# Side-chain replacements in a minibinder against a four helix bundle protein

The target was a four helix bundle protein from Flavobacteriaceae.

Target sequence: MYSSFEDLEVYKTTIKFTGQVYDLLKRSPLKEDFAMVDQVRRATISISNNISEGFERETDKELIRFLYFSKGSAGEIRNLFNLMEEVGYFKVEELVDYKKQAINISKQLANYIKYVKKRSNL

Starting binder sequence: MKKMTPSERLALDLVGASWGFVKAVINKAFDADPNGSDPEAGAIIEGAIDFANDLQDYLLKLLREERERQ

Folding the sequences together gives this model.
């Protein structure tokens, strides 16, 4: 159906989200917490990297595997936003849209996994 | 500048550890079902993801309760 991973709605959503998270990482006091910044950066980048890597694999089974890796990373970043709020780096209203986007990405990934399983009779 | 408490640092480490657990479950599920024929394997993966999220929610609740006792 799609000729490249750049055409996938979940990929486009994830890239836009990644840019927004990178802007968040520049803000104090979060930017001084190097351990959390590193973990947030890695988790966020992994969402899109796993989508593109899975898309370029030879089989739909491998695509589904990498989409699950991506979905796990979306969960990881959502958990990190909750921790940012809990430790006092940001107020809840500053993070609500970031959390919503992570949840939406996870839903888009679940729907894409379901689609790939169906087209592959898995 | 606020320094993370030991409990807050542990919570951060556990976020990473829970993702490591999920990734291990994903890999084990695909190793065990190379033909992709077992729908239970997918359910187990989704369950692991849900469990990691629930654990994080519970850990955050414990951190909040500990802070309120001070």
């Amino acid at each position: 159906m799609y000729s490249s991973f750049e055409d996938l709605e979940v990929y486009k959503t994830t890239i836009k989200f990644t840019g927004q998270v990178y802007d968040l990482l520049k803000r104090s006091p979060l930017k001084e917490d190097f351990a959390m910044v590193d973990q947030v950066r890695r988790a966020t980048i992994s969402i899109s990297n796993n989508i593109s890597e899975g898309f370029e694999r030879e089989t739909d089974k491998e695509l589904i595997r990498f989409l699950y890796f991506s979905k796990g990373s979306a969960g990881e970043i959502r958990n990190l936003f909750n921790l940012m709020e809990e430790v006092g780096y940001f107020k809840v209203e500053e993070l609500v849209d970031y959390k919503k986007q992570a949840i939406n990405i996870s839903k888009q990934l679940a729907n894409y996994i379901k689609y790939v399983k169906k087209r592959s009779n898995l | 500048m606020k320094k993370m408490t030991p409990s807050e640092r542990l919570a951060l480490d556990l976020v990473g550890a829970s993702w490591g657990f999920v990734k291990a479950v994903i890999n084990k599920a695909f190793d065990a079902d190379p033909n992709g024929s077992d729908p239970e394997a997918g359910a187990i993966i989704e369950g692991a993801i849900d469990f990691a999220n629930d654990l994080q929610d519970y850990l955050l609740k414990l951190l909040r309760e500990e802070r309120e006792r001070q």

Every structure and effect described here came from a computed prediction of the interface, not from measurement.

## Trial 1: F30R+R64V

The F30R+R64V variant was predicted to bind far worse than the start, which remained the working design. In the binder's first helix, F30 had rested against target K61, I64, R65 and Y68, while R64 in the second had formed a salt bridge with target E86. The variant could not be placed reliably, so its contacts were unknown, and either replacement could have been responsible.

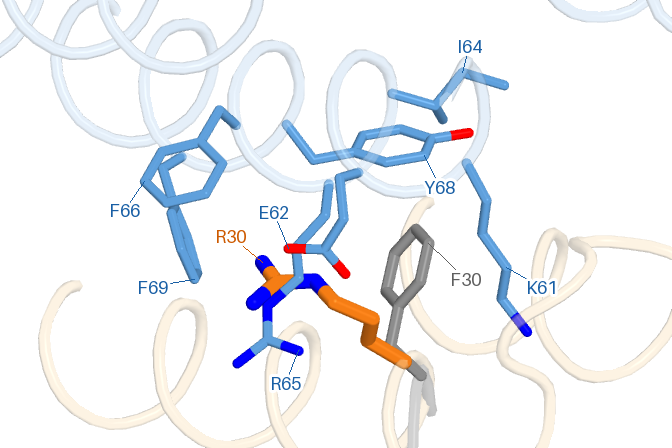
F30R is overlaid on the earlier pose near target K61, I64, R65 and Y68, with the old side chain gray, the new one orange and target residues blue. Throughout, dashed lines are the polar contacts of just the one model drawn; only those that persist from model to model count as bonds in the text.

## Trial 2: R64K+R67W

R64K+R67W was computed to be unfavorable and was dropped. Both arginines, late in the binder's second helix, had formed salt bridges with target E86. K64 made a backbone hydrogen bond to that glutamate and W67 lay against it, but neither paired with its charge, which probably explained the decline.

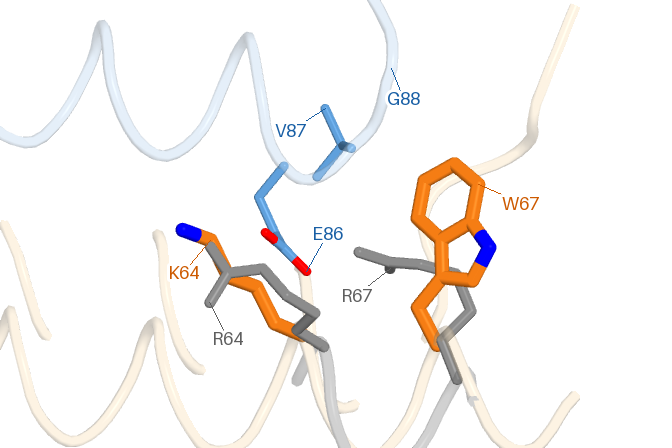
R64K and R67W are shown beside target E86, V87 and G88.

## Trial 3: F30E

Predicted binding was far worse with F30E, which was discarded. No dependable pose emerged. Although target K61 and R65 might seem to invite an acid, their long aliphatic stems, together with I64 and Y68, apparently called for a nonpolar partner.

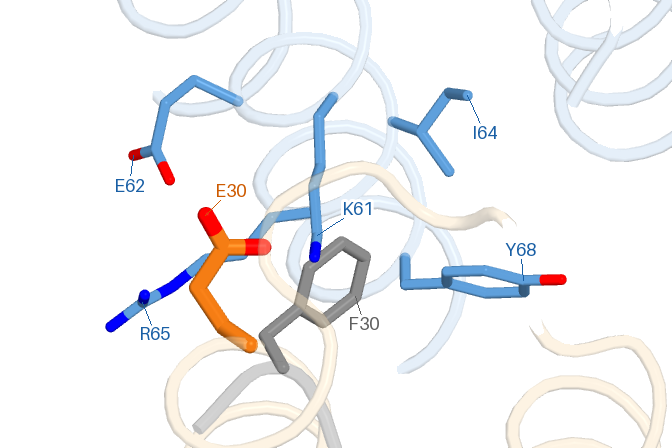
F30E is overlaid on the earlier pose among target K61, E62, I64, R65 and Y68.

## Trial 4: W19K

W19K left predicted binding about the same and was not adopted. The first-helix tryptophan had covered target F69, G72 and E76, whereas lysine reached only E76, forming a salt bridge. That charge pair may have compensated for the lost ring.

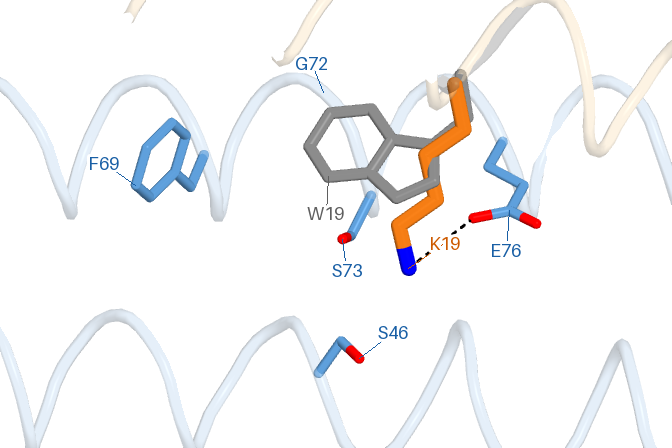
W19K appears with target F69, G72 and E76.

## Trial 5: Q56T

Q56T was computed to be strongly favorable and entered the working design. The second-helix glutamine had simply touched target N79, while threonine also hydrogen-bonded to it. Elsewhere, binder D31 gained a salt bridge with target R65, although a few other contacts lapsed. The shorter polar side chain plausibly allowed a better fit against the target helix.

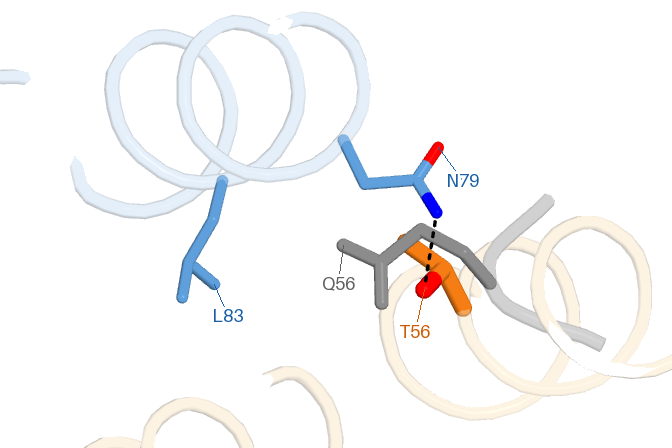
Q56T is shown next to target N79 and L83.

## Trial 6: M1E+F30I

With M1E+F30I, the design was predicted to bind better, and both replacements were carried forward. The binder's first residue only grazed target E32 in either form. I30 kept nonpolar contact with target K61 and R65 and made a backbone hydrogen bond to K61. A compact side chain may have sat more comfortably there, but neither replacement was tested alone.

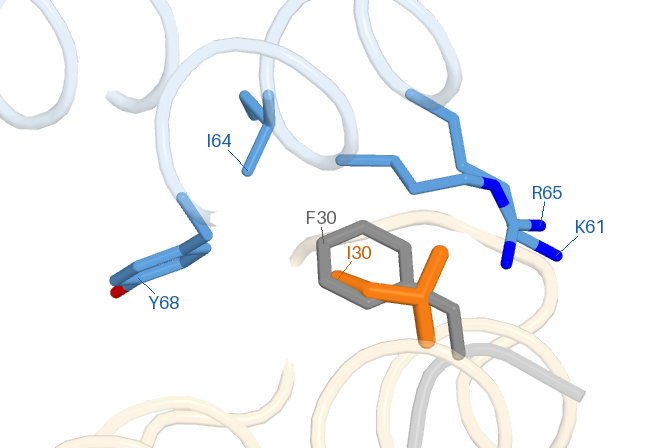
F30I is shown among target K61, I64, R65 and Y68.

## Trial 7: N53D+D54K

The computed effect of N53D+D54K was neutral, so the working design stood. On the second helix, D53 preserved the asparagine's hydrogen bond to target N79 and added a salt bridge with target R78. Binder position 54 had no lasting contact before or after. The cost of stripping water from the new charge pair may have offset its attraction.

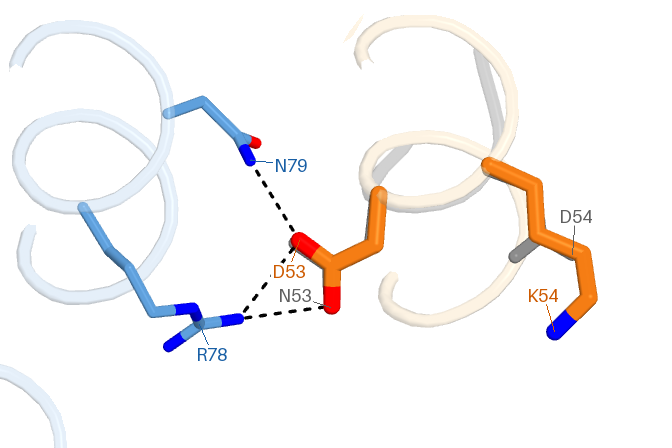
N53D and D54K appear with target R78 and N79.

## Trial 8: G16D+P34V

G16D+P34V worsened predicted binding and was set aside. First-helix G16 had hardly met target Q39 and E76. Aspartate leaned on Q39 but brought its negative charge close to E76, and binder V15 lost contact with target L80. Loop position 34 merely brushed target K61 throughout. Repulsion was a likely cause, though removing the proline could also have mattered.

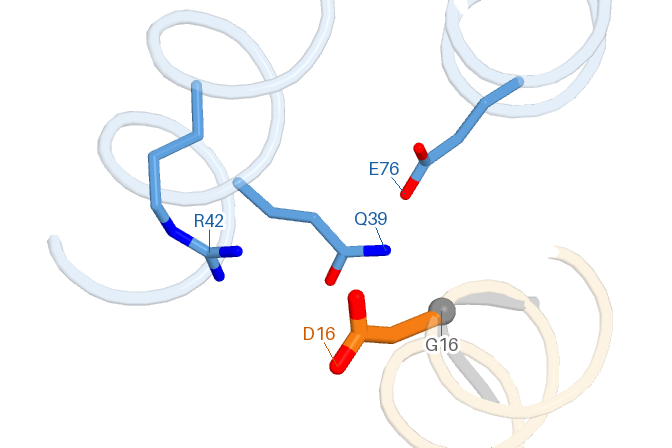
G16D is shown near target Q39, R42 and E76.

## Trial 9: D33S+I49F

D33S+I49F was computed to be favorable, and the pair joined the working design. In the binder's loop, serine retained the aspartate's backbone hydrogen bond to target K61. On the second helix, I49 had scarcely reached target K71, whereas F49 spread across Y68, K71 and G72. Binder S37 also gained contacts with target K117 and N121. The ring plausibly filled space beside the target glycine, although the loop replacement may have contributed.

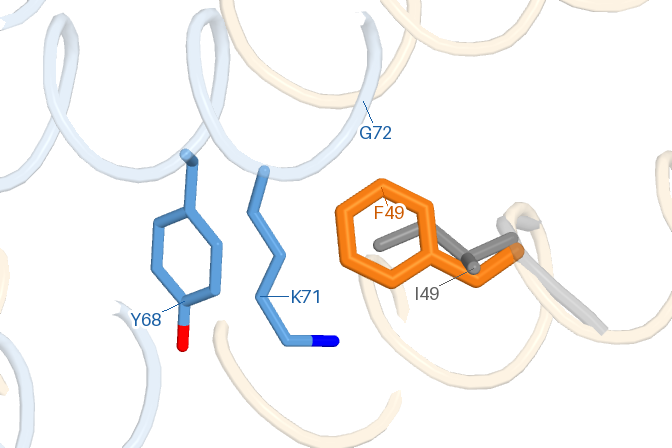
I49F is shown against target Y68, K71 and G72.

## Trial 10: I30R

The I30R variant was predicted to bind far worse and was not kept. Isoleucine had nestled against target K61, R65 and Y68. Arginine lost Y68 and, despite a salt bridge with target E62, placed positive charge beside K61 and R65. Binder D31 also lost its salt bridge with R65. Taken with F30E, this suggested that the patch tolerated neither charge.

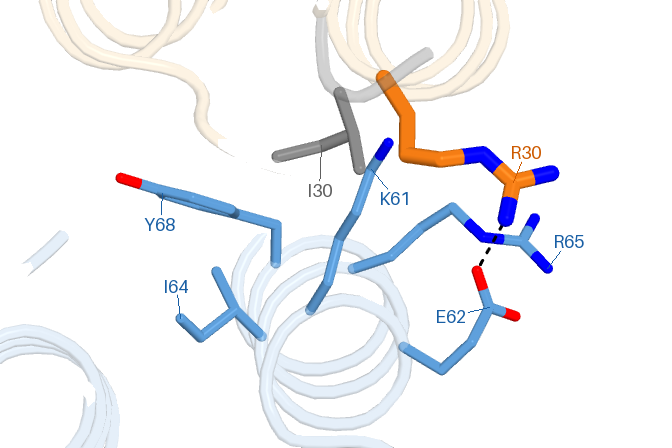
I30R appears among target K61, E62, R65 and Y68.

## Trial 11: W19Y+I30M

W19Y+I30M made little difference to predicted binding and was not retained. Like tryptophan, Y19 lay over target G72, G75 and E76 and hydrogen-bonded to N79, and it added a bond to the G75 backbone. M30 kept the isoleucine's contacts and extended to target I64. Both replacements seemed to conserve the relevant chemistry.

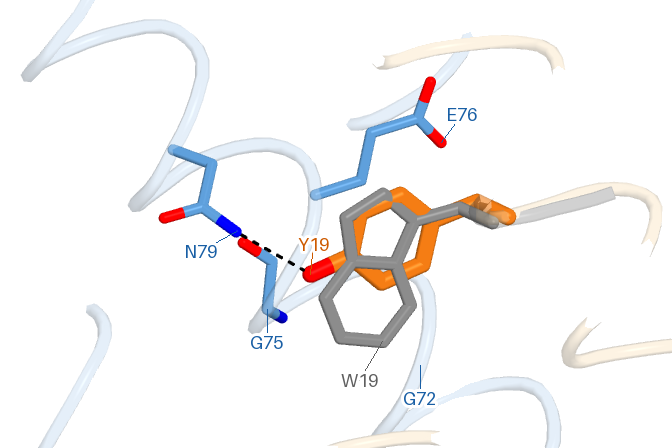
W19Y is shown with target G72, G75, E76 and N79.

## Trial 12: I30Y

I30Y was computed to be unfavorable, so isoleucine stayed. Tyrosine touched the same target residues plus I64, but binder N27 lost its backbone hydrogen bond to target R65, and binder S37 parted from target K117 and N121. The rigid, hydroxyl-bearing ring may have displaced neighboring parts of the binder.

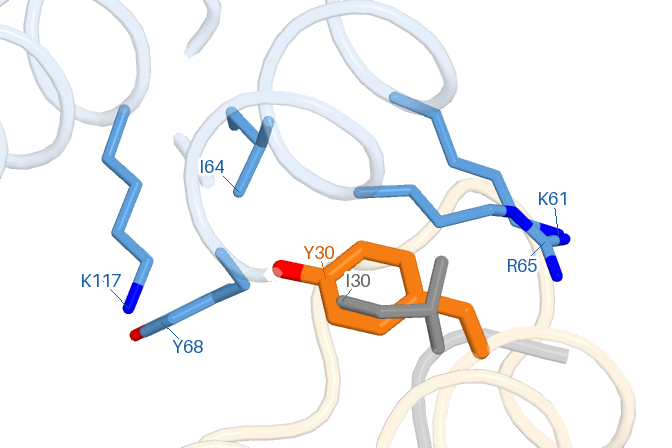
I30Y is shown near target K61, I64, R65, Y68 and K117.

## Trial 13: I30M+F49M

Predicted binding was essentially unchanged by I30M+F49M, and neither replacement was adopted. M30 again added contact with target I64, while M49 kept only target K71 of the phenylalanine's partners. Either a gain balanced a loss, or both binder positions simply accepted a flexible nonpolar side chain.

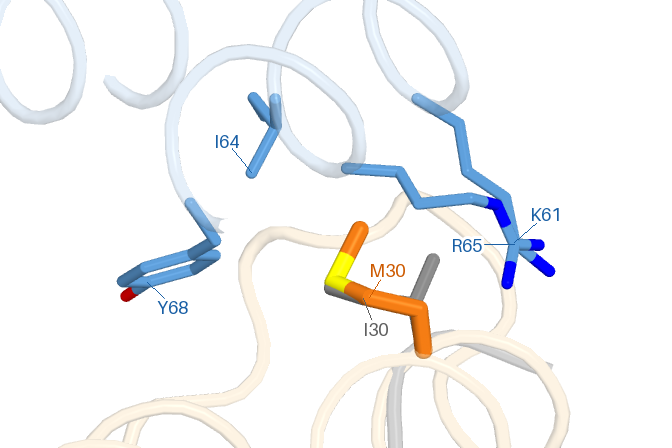
I30M appears with target K61, I64, R65 and Y68.

## Trial 14: N35D

N35D was computed to be neutral and was left out. The loop asparagine had skimmed target K61, I64 and S120, and aspartate was similarly peripheral to K61, I64 and N121. No salt bridge formed with the lysine.

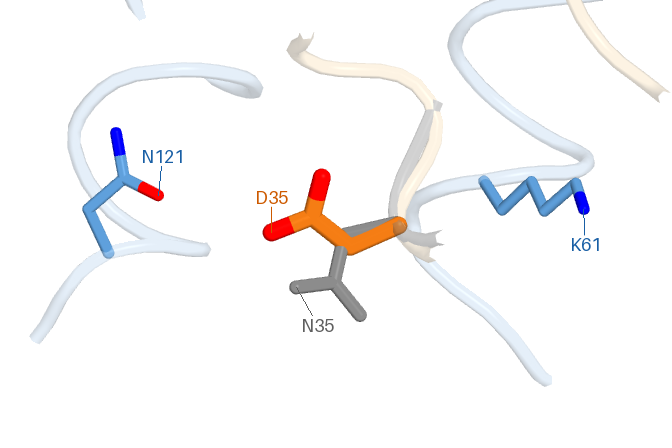
N35D is shown with target K61 and N121.

## Trial 15: K23N

The K23N variant was predicted to bind about as well as the working design, which kept its lysine. Both first-helix side chains rested on target F69, suggesting that this contact needed no positive charge.

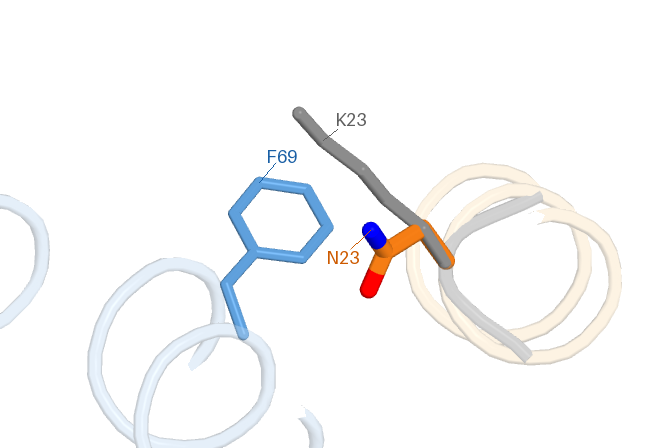
K23N is shown beside target F69.

## Trial 16: S33T+T56W

S33T+T56W led to worse predicted binding and was rejected. T33 preserved the loop's backbone hydrogen bond to target K61. W56 stretched across target N79, N82 and L83 but gave up the threonine's hydrogen bond to N79. Binder N53 also lost its bond to N79, and binder E46 its salt bridge with target K71. Excess bulk at position 56 was the likelier cause, though it was not isolated.

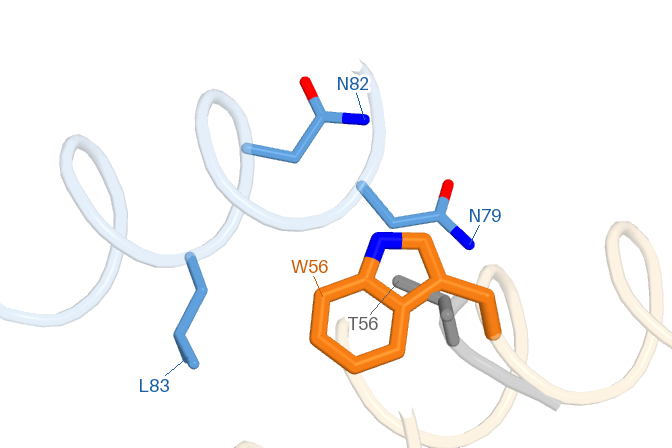
T56W appears against target N79, N82 and L83.

## The resulting design

The best design came from trial 9, carried M1E+F30I+D33S+I49F+Q56T, and was predicted to bind far better than the start, with a confidently modelled interface.

Final binder sequence: EKKMTPSERLALDLVGASWGFVKAVINKAIDASPNGSDPEAGAIIEGAFDFANDLTDYLLKLLREERERQ

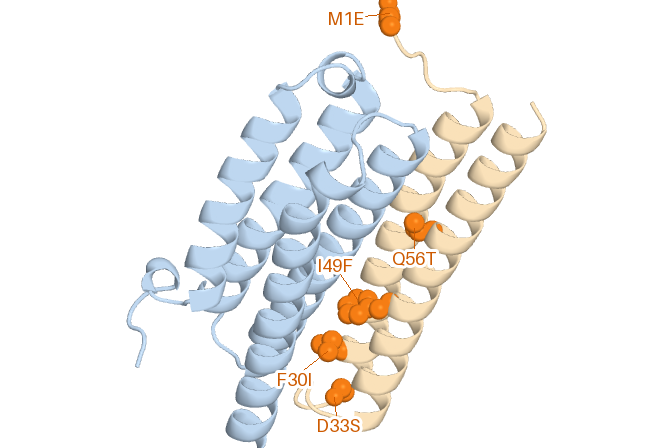
The whole final complex is shown with the target pale blue, the binder pale orange and side chains that differ from the start as orange spheres.

## What this target wants from a binder

The predictions favored a nonpolar side chain, such as isoleucine or methionine, at binder position 30, against target K61, R65 and Y68. At position 56 they favored a small hydrogen-bonding partner for target N79, with threonine giving the clearest gain. Phenylalanine at 49 and the arginines at 64 and 67, which faced target E86, were supported only by paired replacements. Position 19 was more permissive, accepting an aromatic ring or a lysine paired with target E76. Binder L12, I26 and L60 supplied further nonpolar contact but were never varied.

The predictions argued against either charge or a tyrosine at position 30. Less directly, they disfavored a bulky ring at 56, an acid at 16 near target E76, and loss of the salt bridges to target E86. An added contact or charge pair did not by itself improve computed binding, particularly when neighboring interactions were lost along the way.